The binder, an antibody Fv, covers a patch of a bacterial helix-turn-helix domain protein formed by a helix, the charged loop that follows it, and a nearby strand leading into the C-terminal tail.

Target sequence: MKAARLETSPRLQRVLDYLSDGREHSTLDIVVGASVCAVNSCIAELRANGYHITCRREGDVWLYRLVARAEAA

Starting heavy and light chains: VH: QVQLQQSRAELARPGASVKMSCKASGYTFNFGIIQWVKQRPGQALEWIGYIKILSGSTKNNQKFKDKATLTADKSSSTAYMQLSSLTSDDSAVYYCARLFLGIWYWGQGTTLTVSS VL: DIVLTQSPAILSVTPGDSVSLSCRASQSVRDYLHWYQQRSHESPRLLITYATLSASGIPSRFSGNGSGTDFTLNINSVETEDFGMYFCQQTGYDPWTFGGGTKLEIK

The predicted pose of the binder on its target:
């Protein structure tokens, strides 16, 4: 499935900007803070653009975090 | 390649203000985060704050709340830091750093000397 | 503010030695701890992020471990280009803070 290019996608840019502090944010935090509806799709597309975004579950809440790449180039 | 070019060295008098720049090249500047850091000679790094480029949202170290103002201009791919009411304690090298693809890239630093 | 205490302040070694640099936080920072190298007259360079993850292009002789309050940067078989300052930074809690640094110098 083709991911939108980051340079031309305002919604992906908003999500990336929101996550850019490197801290954990819930799905709802991202919906409200980045003004997006389909958080899962945005995260998948950002990963396709080369961003390492981790995800963990705490109770019923999913937490996302932008991190550095896991391996050296 | 990702490059951050900071403005050249500044010499200022006490009480003045300076505005430093941090210009990005080789990547998109429309989103992400820039942090600013102070380093006096032979001293540790000191965090000033950050700016989120798209929203313009900032967070400053309380120590620098009234000293440093962070802005960004997407059209010129440049982040700015203004330091006000300068004293000799403000003499230092100032760095900008940008997060790109999970990596913090650092500018070369701008040296500020405050003397009478 | 979370204080990061780095030790030792100065570490004198011969190329080929293996060393460990310590960074201790005054409160837990979970894994929000990053290591930087700063050679003389240069900008900092990211080595390790989130305590254990190598930055792109960093030699495998650099590794990090720890979580919470106690963190270590390991340099296996120090090379001549490795001499300089090493700083840790936490980004988990405002304000972000740096450690005081460890100087790695030739013996």
């Amino acid at each position: 499935m083709k991911a939108a290019r980051l340079e031309t996608s305002p919604r992906l840019q908003r999500v990336l900007d929101y996550l850019s502090d490197g801290r954990e944010h819930s799905t709802l935090d991202i919906v409200v803070g980045a003004s997006v509806c389909a958080v899962n799709s945005c995260i998948a597309e950002l990963r396709a653009n080369g961003y390492h975004i981790t995800c963990r579950r705490e109770g019923d809440v999913w937490l996302y975090r932008l991190v550095a790449r896991a391996e050296a180039a | 390649q990702v490059q951050l070019q900071q403005s050249r060295a500044e010499l200022a008098r006490p009480g003045a203000s300076v505005k430093m720049s941090c210009k990005a090249s080789g990547y998109t500047f429309n989103f992400g985060i820039i942090q600013w850091v102070k380093q006096r000679p032979g001293q540790a790094l000191e965090w000033i704050g950050y700016i989120k480029i798209l929203s313009g949202s900032t967070k400053n170290n309380q120590k620098f709340k009234d000293k440093a103002t962070l802005t960004a201009d997407k059209s010129s791919s440049t982040a700015y830091m203004q330091l006000s009411s300068l004293t000799s304690d403000d003499s230092a090298v100032y760095y900008c750093a940008r997060l790109f693809l999970g990596i913090w890239y650092w500018g070369q630093g701008t040296t500020l000397t405050v003397s009478s | 503010d979370i204080v990061l205490t780095q030790s030792p302040a100065i570490l004198s070694v011969t190329p080929g030695d293996s060393v460990s640099l310590s960074c201790r936080a005054s409160q837990s920072v979970r894994d929000y701890l990053h290591w930087y190298q700063q050679r003389s007259h240069e900008s900092p360079r990211l080595l390790i992020t989130y305590a254990t993850l190598s930055a792109s292009g960093i030699p495998s002789r650099f590794s990090g471990n720890g979580s919470g309050t106690d963190f270590t940067l390991n340099i296996n078989s120090v090379e001549t280009e490795d001499f300089g300052m090493y700083f840790c930074q936490q980004t988990g809690y405002d304000p972000w803070t740096f450690g005081g640094g460890t100087k790695l110098e030739i013996k």

Residues are numbered sequentially along each chain, not by an antibody convention. All structures and changes in binding described here are computational predictions, not laboratory measurements.

## Design 1: heavy p.Ser55Asn

Heavy Ser55, in CDR-H2, hydrogen-bonds to target Asp17 through both backbone and side chain. Asparagine leaves predicted binding about the same, and the starting design is kept. Asn55 makes no steady contact, and heavy Lys52 loses its salt bridge to target Asp21. The contacts do not explain why these losses are tolerated.

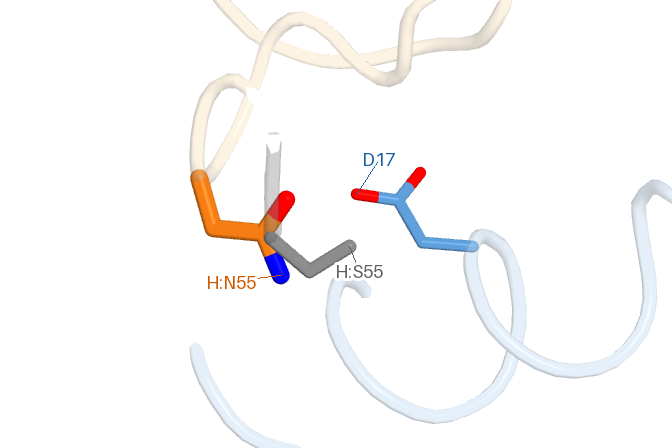
Heavy p.Ser55Asn near target Asp17, with the old side chain gray, the new one orange and the target blue. In every panel, a dashed line is a polar contact in that particular model; only those that persist from model to model count as bonds in the text.

## Design 2: light p.Tyr32His

Light Tyr32, in CDR-L1, packs against target Arg23 and Arg65 and hydrogen-bonds to Arg65 and the Glu24 backbone. Histidine is predicted to diminish binding and is dropped. No reliable pose emerges, but the smaller ring probably cannot span the same partners.

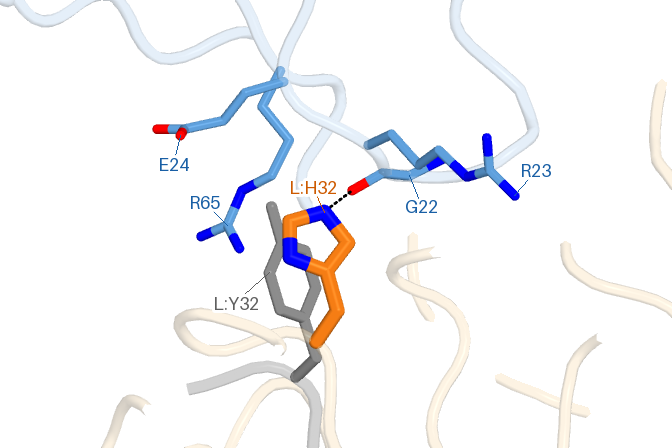
Light p.Tyr32His with target Gly22, Arg23, Glu24 and Arg65.

## Design 3: light p.Ser54Asn

Light Ser54, in CDR-L2, grazes target Arg69, Ala70 and Glu71. With asparagine, the design performs comparably in silico and is not adopted. Asn54 has no steady partner, consistent with a peripheral position.

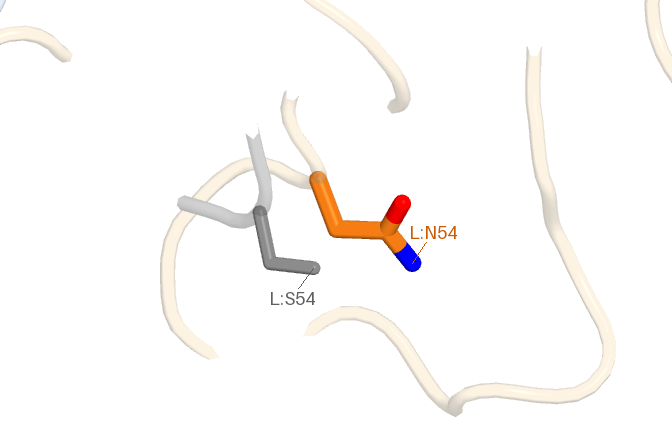
Light p.Ser54Asn, with no target residue close enough to draw.

## Design 4: light p.Tyr32Gln

Glutamine now replaces the light-chain tyrosine lying against target Arg23 and Arg65. This design underperforms the starting one in silico. Gln32 hydrogen-bonds to the target Gly22 backbone but loses both arginines. Together with the histidine result, this suggests that polarity cannot substitute for tyrosine's broad ring and reach.

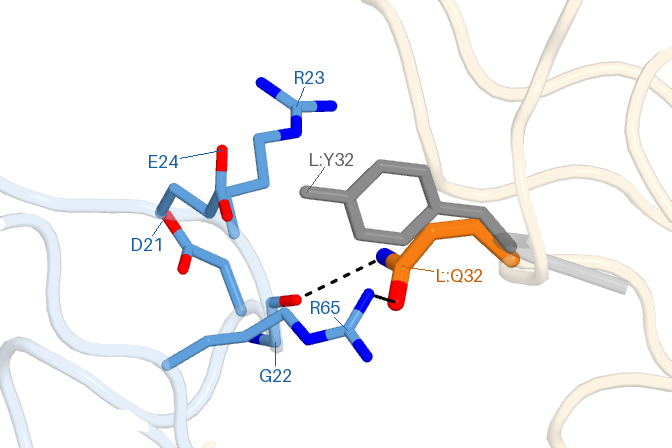
Light p.Tyr32Gln with target Gly22, Arg23, Glu24 and Arg65.

## Design 5: heavy p.Leu99Phe

Heavy Leu99, in CDR-H3, only brushes target Ser20. Phenylalanine is predicted to stabilize the complex, making this the best design so far. Phe99 packs against target Asp21, while heavy Phe100 and Leu101 gain contacts with target Ser20 and Leu66, respectively. Closer CDR-H3 packing apparently outweighs the lost salt bridge between heavy Lys52 and target Asp21.

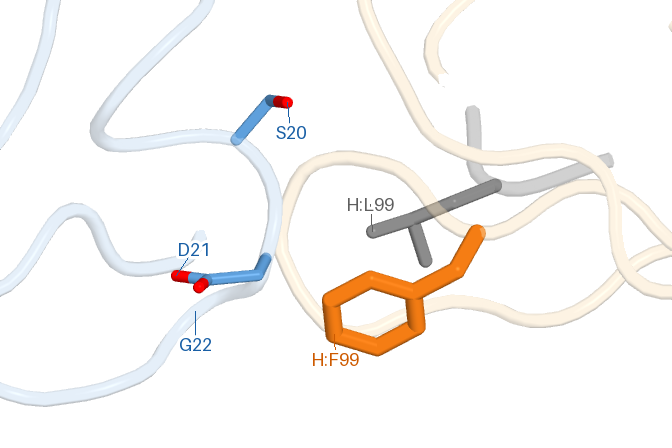
Heavy p.Leu99Phe with target Ser20, Asp21 and Gly22, the old binder overlaid on the new pose.

## Design 6: heavy p.Phe31Ser

Heavy Phe31, in CDR-H1, rests on target Leu6, Gln13, Leu16 and Asp17. Serine is predicted to diminish binding relative to design 5. Ser31 merely skims the helix, and the recently gained CDR-H3 contacts disappear. A small polar side chain probably leaves the greasy surface around target Leu16 poorly covered.

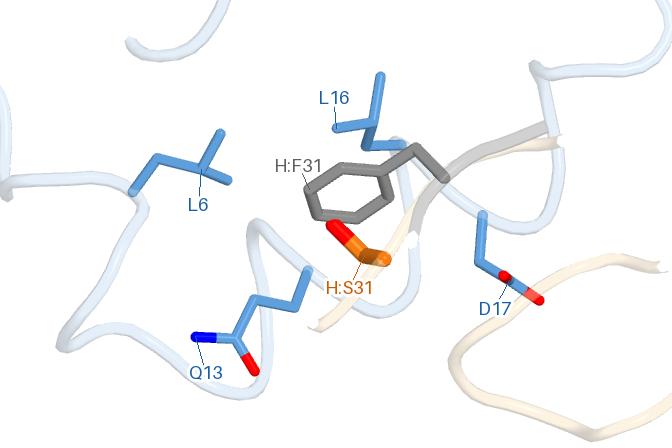
Heavy p.Phe31Ser with target Leu6, Gln13, Leu16 and Asp17.

## Design 7: light p.Gly92Leu

Light Gly92, in CDR-L3, lies in marginal contact with target Arg23. The leucine design underperforms in silico and is discarded. Leu92 adds no real packing, and heavy residues 99 to 101 lose contacts, perhaps because the added bulk alters how the Fv sits.

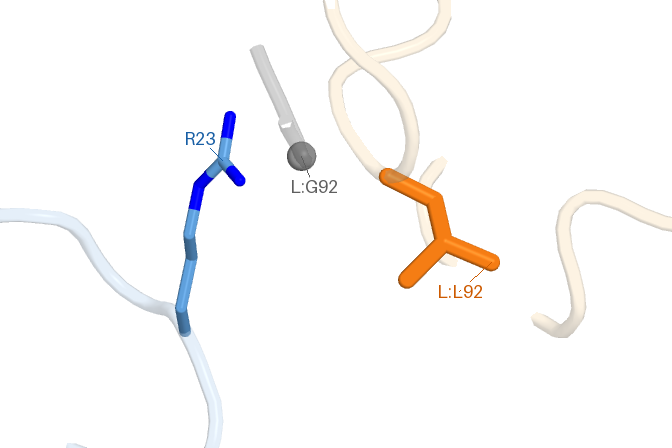
Light p.Gly92Leu beside target Arg23.

## Design 8: heavy p.Gly32Asp

Heavy Gly32, in CDR-H1, sits at the edge of contact with target Ser20. Aspartate is predicted to destabilize the complex, so design 5 stands. Asp32 gains nothing, while heavy Phe31 slips off target Asp17 and heavy Phe100 off Ser20. Crowding is a plausible cause, possibly compounded by negative charge near target Asp17.

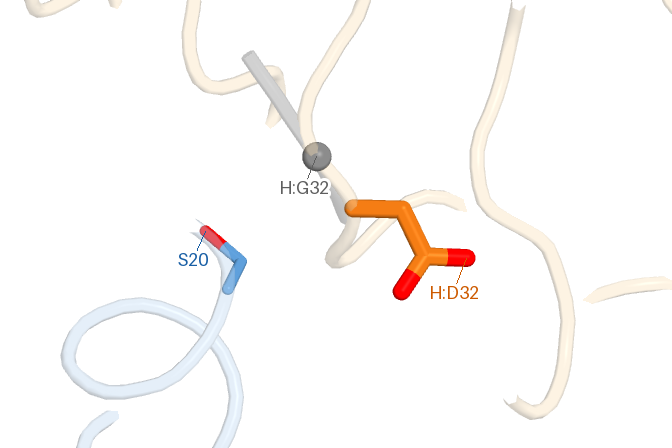
Heavy p.Gly32Asp beside target Ser20.

## Design 9: heavy p.Lys52Tyr

Heavy Lys52, in CDR-H2, packs against target Asp17 and hydrogen-bonds to the Tyr18 backbone. Tyrosine is predicted to boost binding and is carried forward with heavy Phe99. Tyr52 packs against target Asp17, Tyr18 and Asp21 and hydrogen-bonds to Asp21. Lysine had already lost its salt bridge, so a ring offering both surface and a hydrogen-bond donor likely serves this acidic patch better.

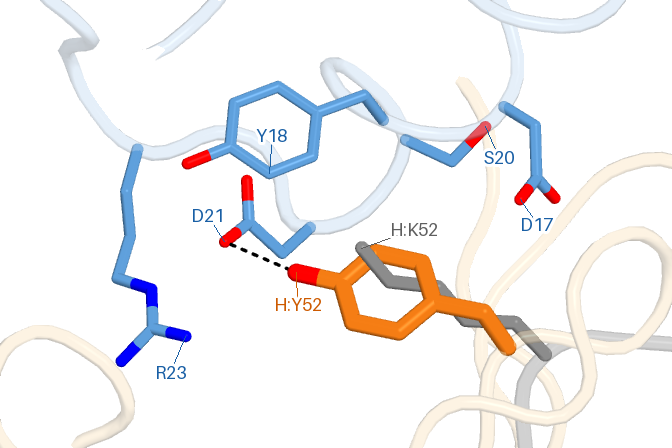
Heavy p.Lys52Tyr with target Asp17, Tyr18 and Asp21.

## Design 10: heavy p.Gly32Tyr

Heavy Gly32 now makes glancing contact with target Asp17 and Ser20. With tyrosine here, the design underperforms design 9 by a wide margin in silico. The pose shifts, leaving Tyr32 barely reaching target Arg69, and heavy Phe31 loses target Leu16 and Asp17. Since aspartate also fares poorly, there seems to be little room for a side chain.

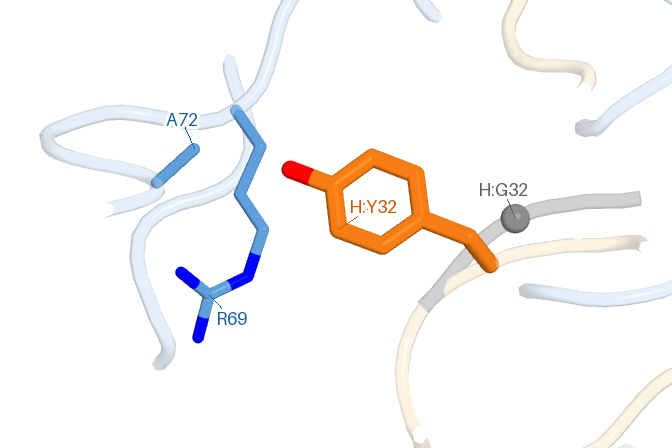
Heavy p.Gly32Tyr with target Arg69 and Ala72, the old binder overlaid on the new pose.

## Design 11: heavy p.Leu54Phe, heavy p.Leu101Pro and light p.Asp94Ser

Heavy Leu54 contacts target Gln13 and Asp17, heavy Leu101 packs against target Tyr51, Leu66, Ala68 and Arg69, and light Asp94 forms a salt bridge with target Arg23. Together, the substitutions are predicted to diminish binding sharply, and none is kept. Phe54 retains its packing but loses a backbone hydrogen bond, Pro101 contacts target Ser20, Leu66 and Val67, and Ser94 forfeits the salt bridge. Any of these could contribute.

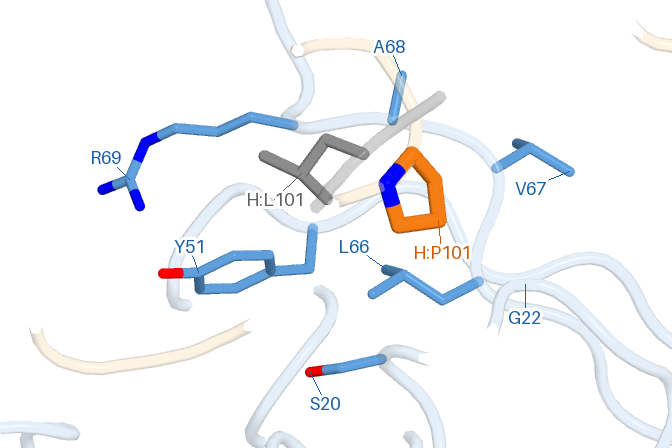
Heavy p.Leu101Pro with target Ser20, Tyr51 and residues 66 to 69.

## Design 12: heavy p.Ser55Thr

Heavy Ser55 still hydrogen-bonds to target Asp17 through backbone and side chain. Threonine is predicted to destabilize the complex severely, and design 9 remains ahead. Thr55 scarcely reaches Asp17, and heavy Tyr52 loses target Asp21. Asparagine gave up the same serine bonds without penalty, albeit in an earlier background, so threonine's β-branch may be distorting CDR-H2.

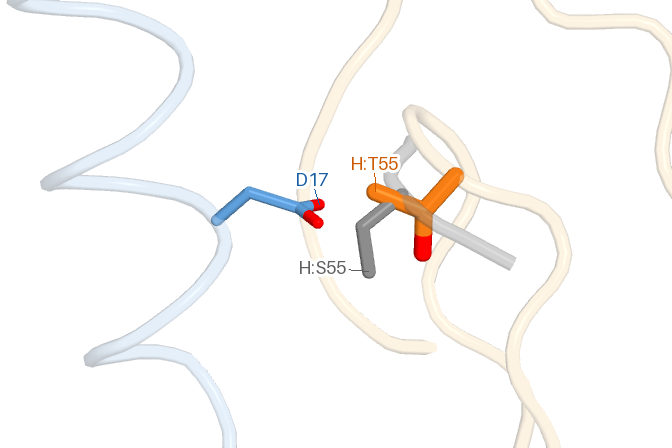
Heavy p.Ser55Thr beside target Asp17.

## Design 13: heavy p.Phe31Val, p.Ile103Leu and p.Trp104Phe

Heavy Phe31 covers target Leu6, Gln13, Leu16 and Asp17, whereas heavy Ile103 and Trp104, in CDR-H3, have no steady target contact. The combination outperforms design 9 in silico and becomes the best design so far. Val31 keeps Leu16 and Asp17, suggesting that a smaller hydrophobic group suffices where serine does not. Leu103 and Phe104 stay off the target but might reshape their loop, so no single substitution can be credited.

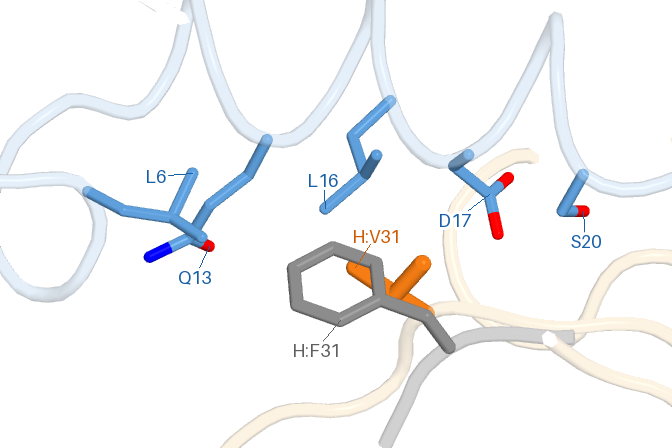
Heavy p.Phe31Val with target Leu6, Gln13, Leu16 and Asp17.

## Design 14: light p.Tyr50Gln

Light Tyr50, in CDR-L2, packs against target Ala68. Predicted binding hardly moves with glutamine, and design 13 is retained. Gln50 only grazes target Arg65 and Ala68, implying that this ring contributes little in the current pose.

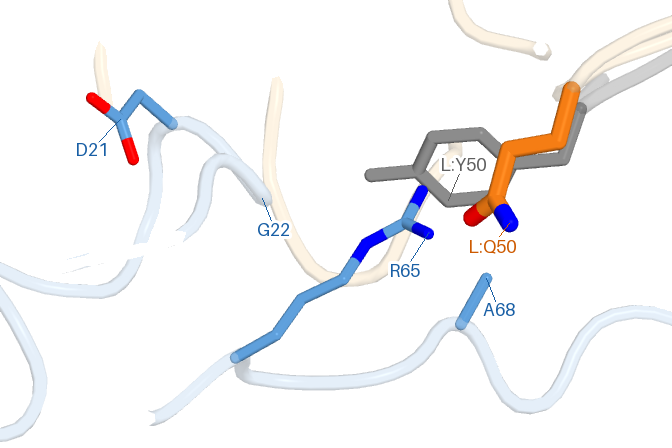
Light p.Tyr50Gln with target Gly22, Arg65 and Ala68.

## Design 15: heavy p.Leu54Asp

Heavy Leu54, in CDR-H2, lies against target Gln13 and Asp17. The aspartate design performs on a par with design 13 in silico and is not taken up. Asp54 packs against Asp17 and gains a backbone hydrogen bond to it, which may offset the repulsion between their carboxylates.

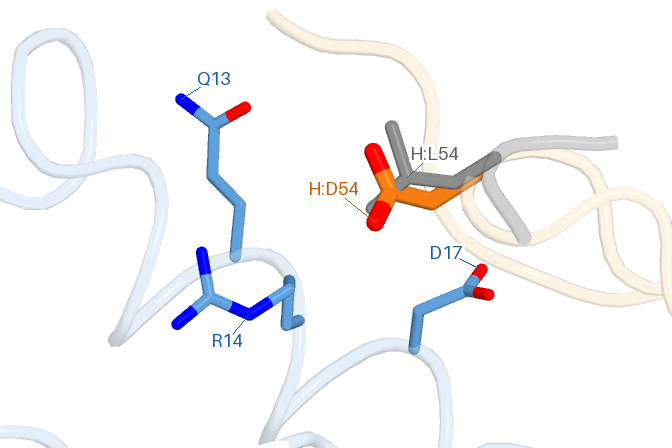
Heavy p.Leu54Asp with target Gln13, Arg14 and Asp17.

## Design 16: heavy p.Tyr52Gly, heavy p.Phe99Leu and light p.Ser54Asn

Heavy Tyr52 engages target Asp17, Tyr18 and Asp21, heavy Phe99 packs against Asp21, and light Ser54 brushes target Glu71. This set is predicted to diminish binding and is discarded. Gly52 has no steady contact, whereas Leu99 and Asn54 keep their predecessors' partners. Losing the tyrosine is a likely cause, though it is not isolated here and leucine at 99 was also less favorable earlier.

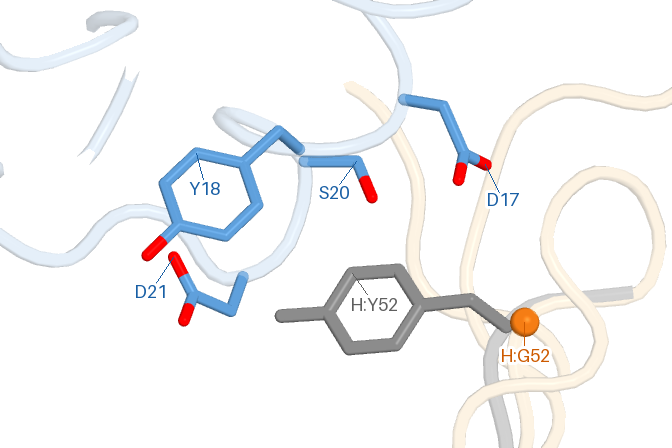
Heavy p.Tyr52Gly with target Asp17, Tyr18 and Asp21.

## Design 17: light p.Asp31Thr

Light Asp31, in CDR-L1, forms a salt bridge with target Arg65. Threonine is predicted to boost binding over design 13 and is kept. Thr31 has no steady contact, but light Tyr50 and Leu53 gain packing against target Glu71, and light Arg30 no longer sits close to the like-charged Arg65. The benefit therefore appears indirect.

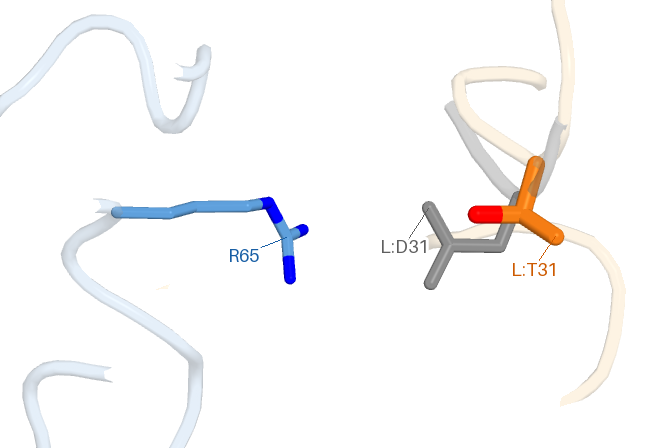
Light p.Asp31Thr near target Arg65.

## The resulting interface

Design 17 is the best overall, far outperforming the starting design in silico, with a confidently predicted interface. It carries heavy p.Phe31Val, p.Lys52Tyr, p.Leu99Phe, p.Ile103Leu and p.Trp104Phe, plus light p.Asp31Thr.

Final sequences: VH: QVQLQQSRAELARPGASVKMSCKASGYTFNVGIIQWVKQRPGQALEWIGYIYILSGSTKNNQKFKDKATLTADKSSSTAYMQLSSLTSDDSAVYYCARFFLGLFYWGQGTTLTVSS VL: DIVLTQSPAILSVTPGDSVSLSCRASQSVRTYLHWYQQRSHESPRLLITYATLSASGIPSRFSGNGSGTDFTLNINSVETEDFGMYFCQQTGYDPWTFGGGTKLEIK

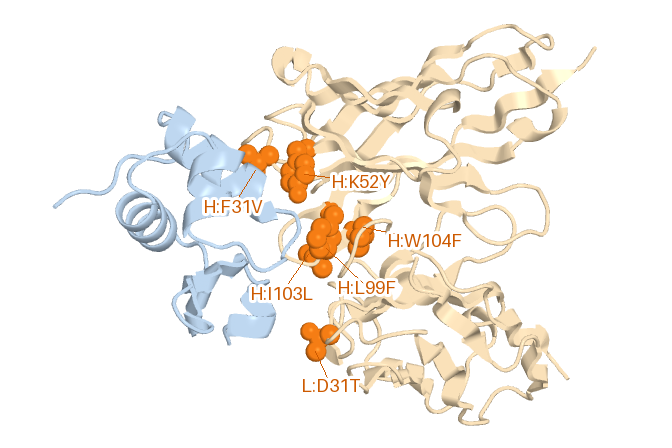
The final complex, with the target pale blue, the binder pale orange and substituted side chains as orange spheres.

Along the target's helix and loop, from Leu16 to Asp21, the predictions favor close packing supported by hydrogen bonds. That means a hydrophobic residue at heavy 31, glycine at heavy 32, tyrosine at heavy 52, serine at heavy 55 and phenylalanine at heavy 99. Heavy Phe100 and Leu101 extend the modelled packing to target Tyr51 and Leu66.

On the light side, the predictions favor Tyr32 against target Arg23 and Arg65, with glycine at 92 and threonine at 31. Light Asp94 and Arg30 pair with target Arg23 and Glu24, respectively, although neither is tested alone. Heavy 54 and light 50 and 54 tolerate the polar replacements tried.

The predictions argue against added bulk at heavy 32 or light 92, serine at heavy 31, threonine at heavy 55 and smaller replacements for light Tyr32. They also caution against preserving every salt bridge, since two are lost in steps that improve computed binding.